# Mutations in a minibinder against the polyribonucleotide nucleotidyltransferase S1 domain

The target is the S1 motif domain of polyribonucleotide nucleotidyltransferase from Chromohalobacter salexigens.

Target sequence: GKLYRGTVARITDFGAFVTFMPGTDGLVHISQIVPERVNDVRDYLSEGQEVIVKVLDIDNRNRVKLSIK

Starting minibinder: MSDEDTIFLVEDLLFFYFPNPRDGDEFAETVLAGGSAERFLRRFRRKGIITMEEDILRKFVRLLKTYRRAILRRRAAQ

Predicted starting complex, target first:
């Protein structure tokens, strides 16, 4: 995993979409925000927030797993 | 949230939880056909898939069922 500077684009119940390249978003799953259990993503992240993300995996259909941990 | 955002989220969640894409496809198909998500996941406990907490699983099943028609329309169009 390479590190990228990204921006939180959208918050969902399951985590956050983060734009880390122009035109490219990945999912930071709710389990990948902090080491402990997260009950509400909005307690930790806001739309427009800059974050540093690690790319965990990319598949051939542009699905990207990201982590903030 | 738009239908496209929902489909993208579902596909990213399947990718997150199921290292083998065929298992994720089978899980989604099982739930969309009315099968038990819990019974399906019991078969995979020993395969080392990431454990879904019960409240997250419940939300994900609801997400799949709520957008069933949109997901099926997208798959049929491919």
């Amino acid at each position: 995993g390479k590190l990228y500077r990204g921006t939180v684009a959208r918050i969902t119940d399951f985590g956050a979409f983060v734009t880390f390249m122009p035109g490219t978003d990945g999912l930071v799953h709710i389990s990948q925000i902090v080491p402990e259990r997260v009950n509400d993503v909005r307690d930790y992240l806001s739309e427009g927030q800059e974050v540093i993300v690690k790319v965990l995996d990319i598949d051939n259909r542009n699905r990207v797993k990201l982590s903030i941990k | 949230m738009s239908d496209e955002d929902t489909i993208f989220l579902v596909e990213d969640l399947l990718f997150f939880y199921f290292p083998n894409p065929r298992d994720g496809d089978e899980f989604a198909e099982t739930v969309l056909a009315g099968g038990s998500a819990e019974r399906f996941l019991r078969r995979f406990r020993r395969k080392g898939i990431i454990t879904m907490e019960e409240d997250i699983l419940r939300k994900f099943v609801r997400l799949l069922k709520t957008y069933r028609r949109a997901i099926l329309r997208r798959r049929a169009a491919q």

All structures and outcomes here are computed, so each verdict reflects a predicted interface and not a laboratory measurement.

## Helices 1 and 4 around target F14

The first mutant is L9→F. In helix 1 of the starting binder, L9 lies against target T12, F14, F17 and L27. The modelled interaction gets weaker. The mutant cannot be placed reliably on the target, so its contacts are unknown, but a rigid aromatic ring may be too bulky for the space that leucine fills.

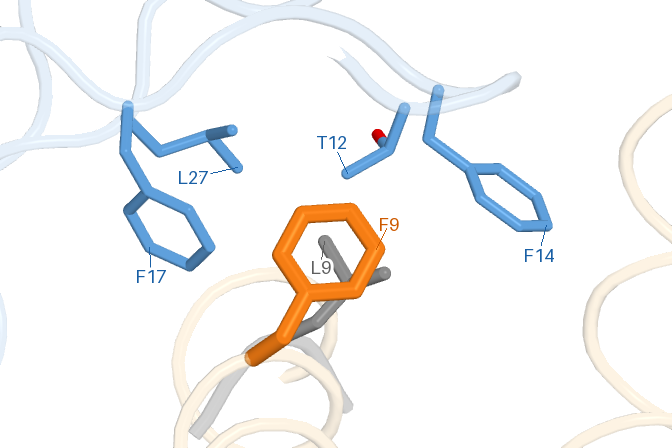
L9→F beside target T12, F14, F17 and L27, with the old side chain in gray, the new one in orange and target residues in blue. Dashes in these pictures mark polar contacts in a single prediction; some don't hold up in repeat predictions, and the text doesn't count them.

D5→N/L9→A shortens the same leucine and neutralizes binder D5, which rests against target R10 and forms a salt bridge with it. This pair also weakens the modelled interaction and leaves the binding pose uncertain. Either the lost charge or the lost hydrophobic surface could be responsible, and the starting design remains the current lead.

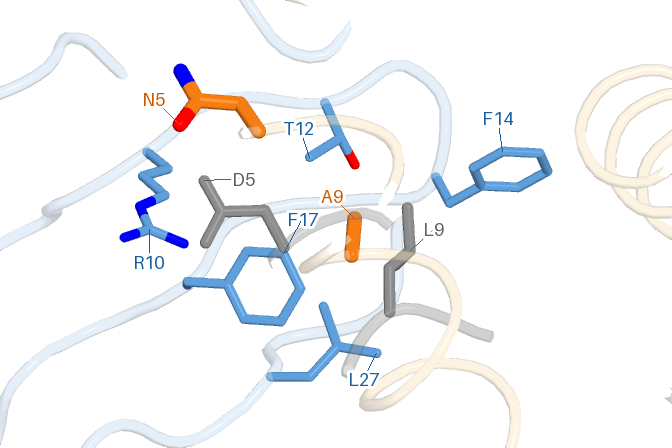
D5→N/L9→A with target R10, T12, F14, F17 and L27.

In helix 4, F60→M replaces a binder ring that touches target F14. The predicted interaction is weaker, and no dependable arrangement of the chains emerges. Methionine is still hydrophobic, which suggests that the shape of phenylalanine matters, whether for meeting F14 or for supporting the binder's fold.

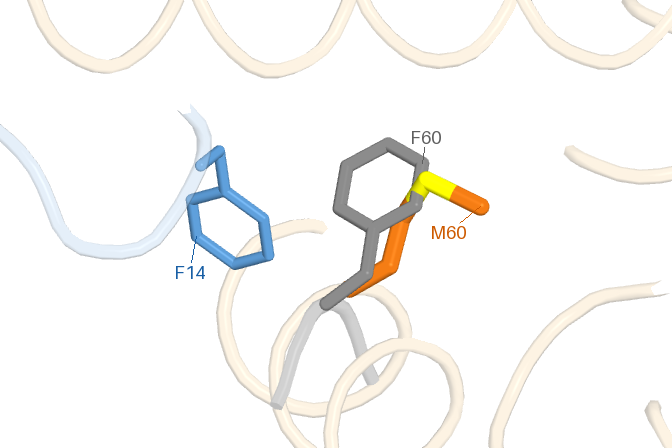
F60→M next to target F14.

The neighbouring binder residue K59 also lies against target F14, and K59→Q exchanges it for a shorter, neutral side chain. Again the modelled interaction weakens, with no trustworthy pose to inspect. Lysine can lay its long aliphatic stem across an aromatic ring, and glutamine may do this less well.

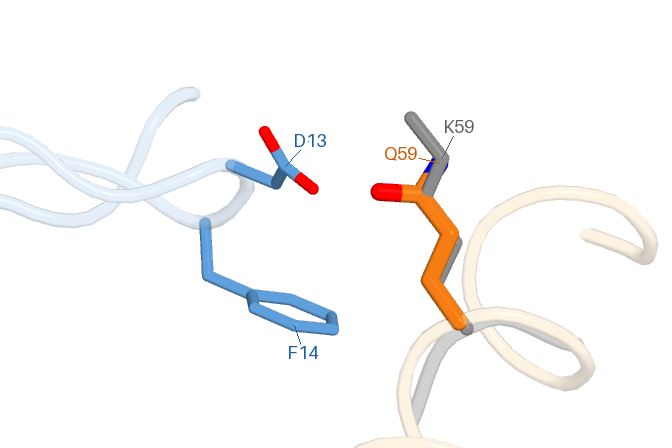
K59→Q with target D13 and F14.

## Helix 1 along the target's strands

F8→R puts a positive charge in helix 1, where binder F8 touches target F17. The modelled interaction becomes much stronger, and this mutant is now the current lead. R8 keeps the contact with F17 while adding a salt bridge to target D25 and a hydrogen bond to that residue's backbone. Elsewhere, binder M1 meets target R10, and binder E11 settles against target R63 and forms a salt bridge with it. Arginine probably suits this site because it can cover the ring and reach the nearby acid at once.

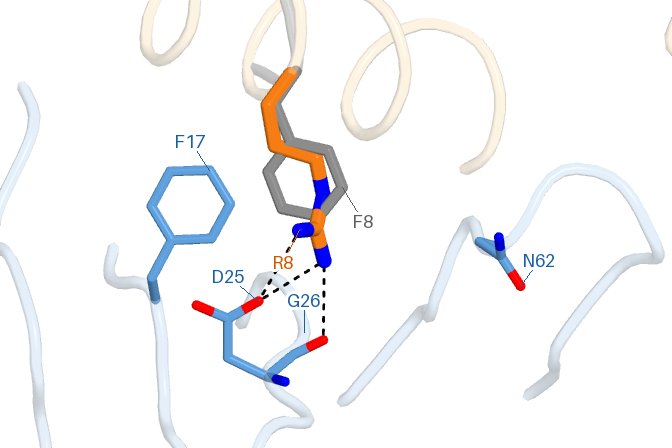
F8→R with target F17, D25, G26 and N62.

R8→E/F60→Y reverses the charge facing target D25 and adds a hydroxyl to the binder ring that touches target F14. The result is a far weaker modelled interaction, without a reliable pose. Repulsion between E8 and target D25 is a plausible cause, although the tyrosine may contribute.

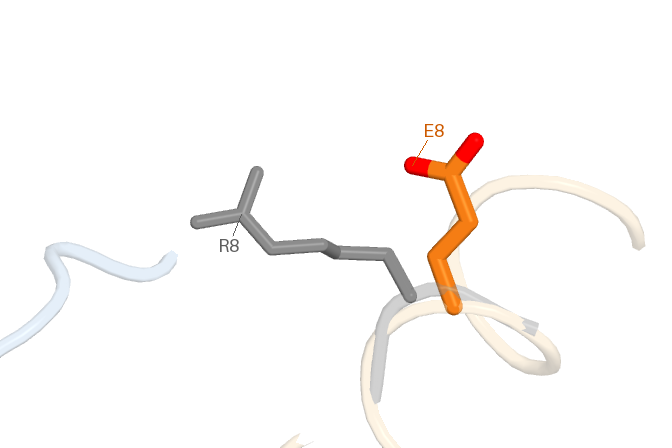
R8→E, with the old binder laid onto the new pose and no target residue near enough to draw.

F15→N alters a broad contact in helix 1. In the current lead, binder F15 lies against target D57, I58, D59, R63, V64 and K65, and its backbone forms a hydrogen bond to K65. The predicted interaction weakens sharply. N15 retains only the backbone bond, while binder L9 parts from target L27, binder F16 from target K65, and binder D25 from its salt bridge with target R61. Although this patch is rich in charged residues, their aliphatic portions seem to join I58 and V64 in a surface suited to a large ring.

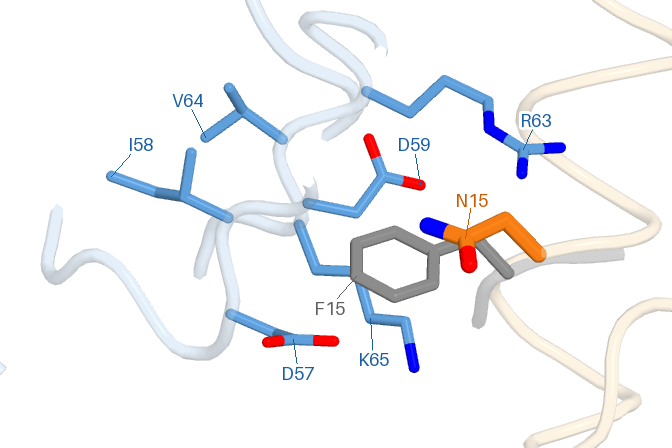
F15→N with target D57, I58, D59, R63, V64 and K65.

Two binder acids change in D12→Y/E53→K: D12 touches target L27, and the loop residue E53 forms a salt bridge with target R37. The modelled interaction is much weaker. Y12 reaches target F17, G26, L27, R63 and V64 and hydrogen bonds to the V64 backbone, but binder L9 and L13 lose L27, and R8 loses its bond to the backbone of target D25. K53 meanwhile places a positive charge beside R37. Crowding by tyrosine, repulsion at the loop, or both could outweigh the added contacts.

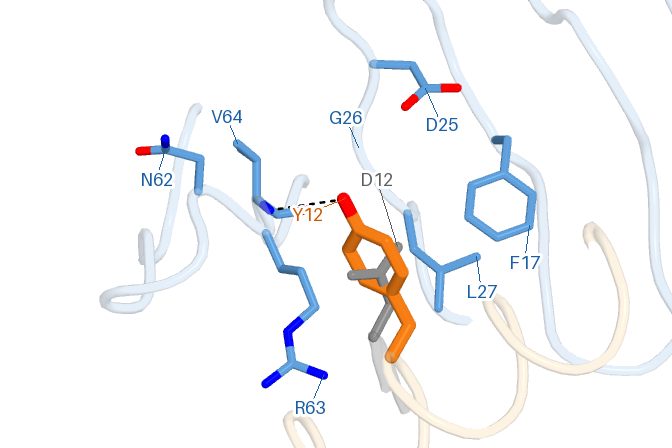
D12→Y among target F17, D25, G26, L27, N62, R63 and V64.

M1→Q/F15→Q replaces the binder's terminal methionine, which touches target R10, and the ring that covers the patch around target I58 and V64. The modelled interaction gets weaker. Q1 has no lasting partner, and Q15 keeps only target D59 and K65, including the backbone bond. The neighbouring contacts lost with F15→N disappear again. New ones link binder D5, D12 and E53 to target R10, R63 and R37, respectively, but apparently do not make up the difference.

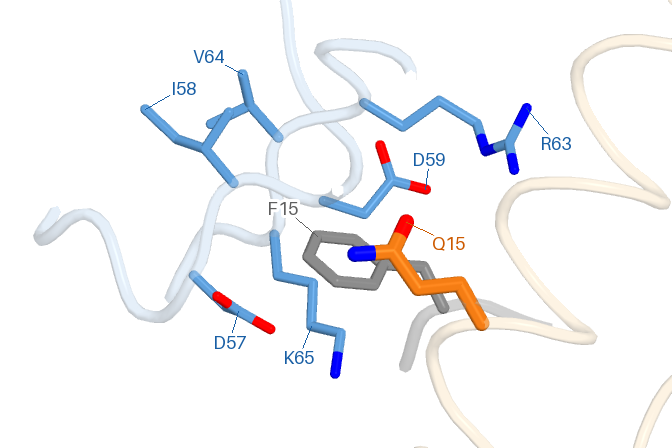
F15→Q with target D57, I58, D59, R63, V64 and K65.

R8→D changes only the arginine that spans target F17 and D25. Predicted binding falls steeply, so the F8→R design remains the current lead. D8 makes no persistent contact, binder F15 loses target V64, and the bridge from binder D25 to target R61 breaks, although binder D12 gains target R63. A short acid is probably unable to cover F17 and is likely to be repelled by target D25.

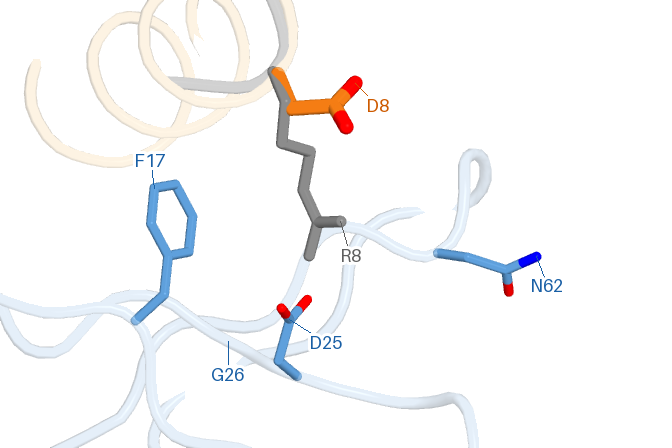
R8→D with target F17, D25, G26 and N62.

## The junction of helices 1 and 2

D12→H/P21→D changes the binder aspartate against target L27 together with a helix 2 proline that only grazes target R61 and R63. The modelled interaction gets stronger, and both mutations join R8 in the current lead. H12 touches target F17, L27 and R63, while D21 forms salt bridges with R61 and R63 despite lying near target D59. Binder D5 gains contact with target R10, whereas R8 loses its hydrogen bond to the target backbone and E11 gives up its packing and salt bridge with R63. Ring packing at position 12 and charge pairing at position 21 are both reasonable explanations, but their effects cannot be separated.

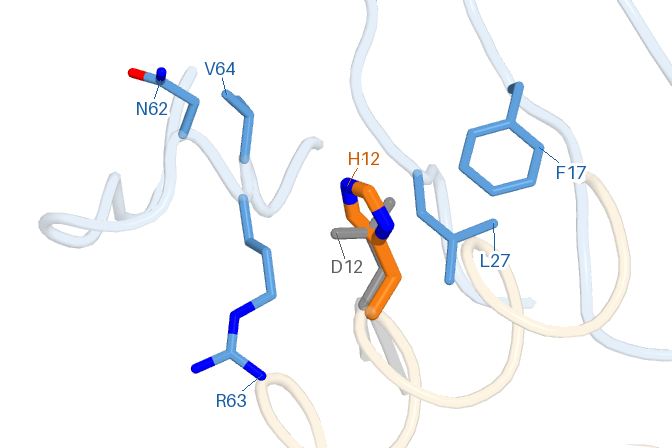
D12→H with target F17, L27, N62, R63 and V64.

F15→Q/F16→N turns adjacent binder rings into amides. F15 occupies the patch around target I58 and V64, and F16 now touches target H29 and Q32. A much weaker modelled interaction follows, and the binder's placement becomes uncertain. This agrees with the earlier replacements of F15, though it leaves the separate importance of F16 unresolved.

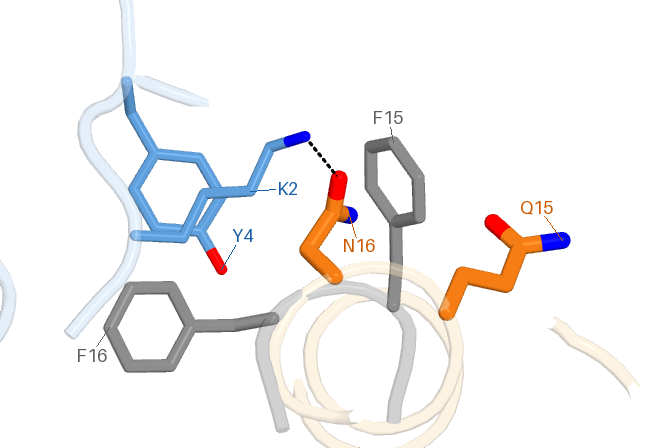
F15→Q/F16→N, with the old binder laid onto the new pose and target K2 and Y4 drawn.

## Helices 2 and 4 and the surface around target R61 and R63

T66→D introduces an acid at a helix 4 position that has no regular contact with the target. The modelled interaction strengthens greatly, and the mutation is carried into the current lead. D66 has no steady partner either. The contact changes appear in helix 2, where binder D21 rests against target R61 and binder D25 forms a salt bridge with the same arginine. The effect may be indirect, as the contacts do not explain how position 66 produces it.

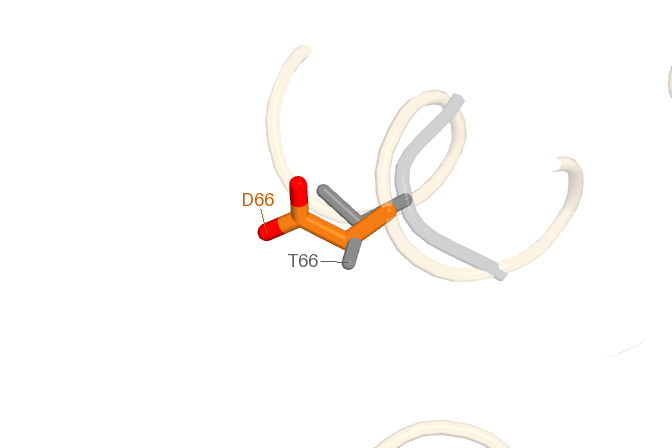
T66→D, with no target residue close enough to be shown.

Back in helix 1, R8→I/F15→Q replaces the arginine at target F17 and D25 and the ring beside target I58, R63 and V64. The predicted interaction is far weaker. I8 still touches F17 but cannot form the salt bridge. Q15 touches target D59, R63 and K65, keeps the backbone bond to K65 and adds a hydrogen bond to the R63 backbone, yet loses D57, I58 and V64. Binder L9 also loses target L27, and binder D21 no longer lies against target R61 or near D59. The new hydrogen bond seems a poor exchange for the combined loss of charge pairing and packing.

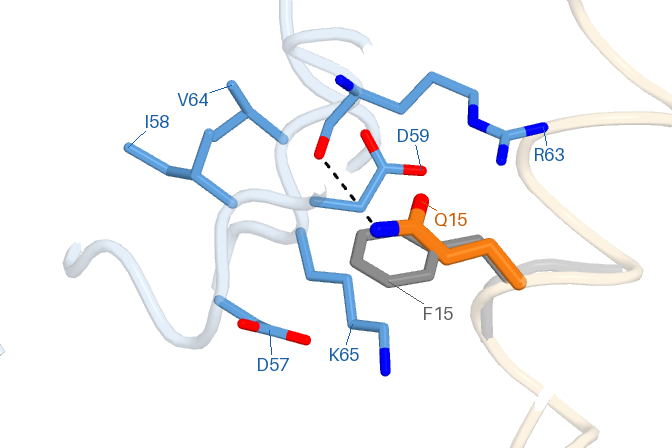
F15→Q beside target D57, I58, D59, R63, V64 and K65.

G24→A/E26→N alters two helix 2 residues, neither of which consistently meets the target. The modelled interaction is essentially unchanged, and the current lead is kept. The new residues likewise find no lasting partner, and binder D21 stops resting against target R61. These positions probably tolerate the pair because they lie outside the contact surface.

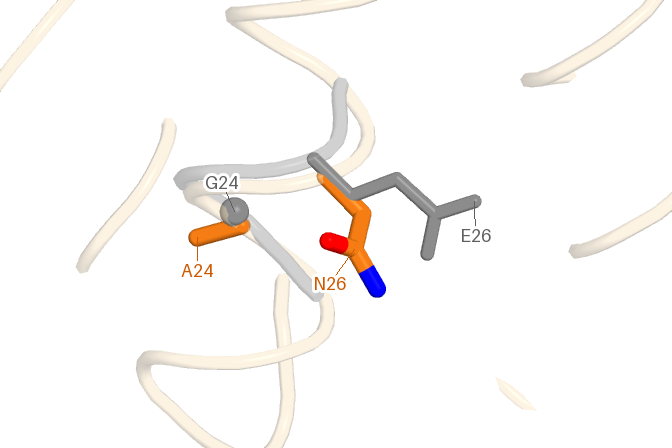
G24→A/E26→N, with no target residue near enough to appear.

In the same helix, D25→N/T30→K neutralizes binder D25, which pairs with target R61, and adds a positive charge in place of T30, which has no stable target contact. The modelled interaction weakens greatly. Neither new residue holds a contact with the target, the salt bridge is gone, and binder D21 no longer leans on R61. The lost bridge is a likely cause, but the lysine may also make helix 2 less compatible with the target's arginines.

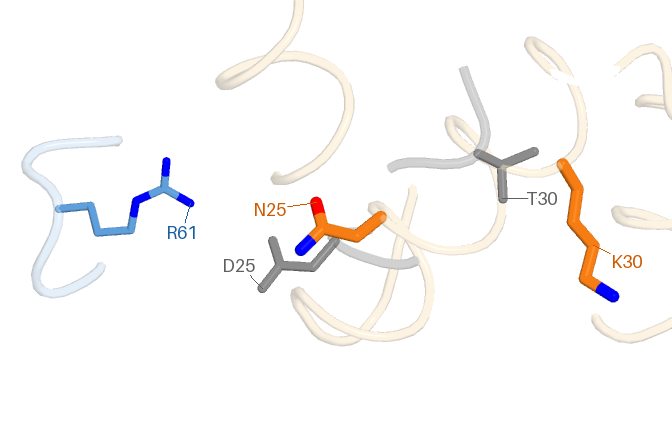
D25→N/T30→K with target R61.

## The interface as a whole

The best design overall carries F8→R/D12→H/P21→D/T66→D. Its modelled interaction is much stronger than that of the starting binder, and its interface is predicted with confidence.

Final sequence: MSDEDTIRLVEHLLFFYFPNDRDGDEFAETVLAGGSAERFLRRFRRKGIITMEEDILRKFVRLLKDYRRAILRRRAAQ

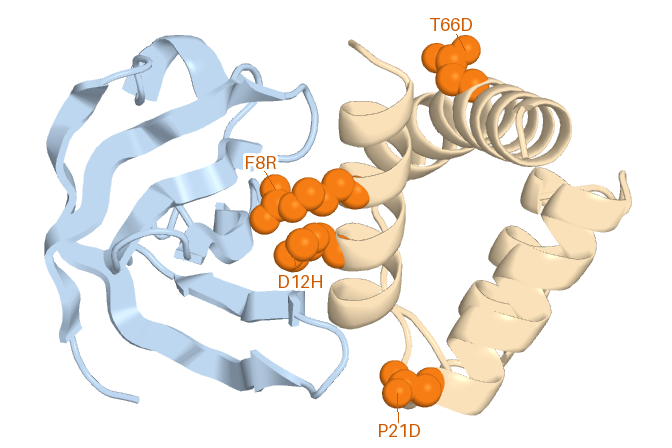
The whole final complex, with the target in pale blue, the binder in pale orange and side chains that differ from the start as orange spheres.

The predictions favor a binder that lays helix 1 across the target's strands. The clearest preferences are for arginine at binder position 8, spanning target F17 and D25, and phenylalanine at position 15, covering the patch around target I58 and V64. Leucine is the best of the residues tried at position 9. Target F14 is surrounded by binder L9, L13, I56, K59, F60 and L63, with lysine preferred to glutamine at 59 and phenylalanine to methionine at 60. Binder F16 and Y17 meet target H29, though neither is tested alone.

Around this centre, the predictions favor binder acids facing target arginines: D5 at R10, D21 at R61 and R63, D25 at R61, and E53 and D55 at R37. That evidence comes from contacts and paired mutations, and H12 and D21 are supported only together. D66 is favored on its own, for reasons the contacts leave open. The changes to avoid are an acid at position 8, an amide at position 15, phenylalanine at position 9, and combinations that neutralize or reverse the acids facing target R10, R37 or R61.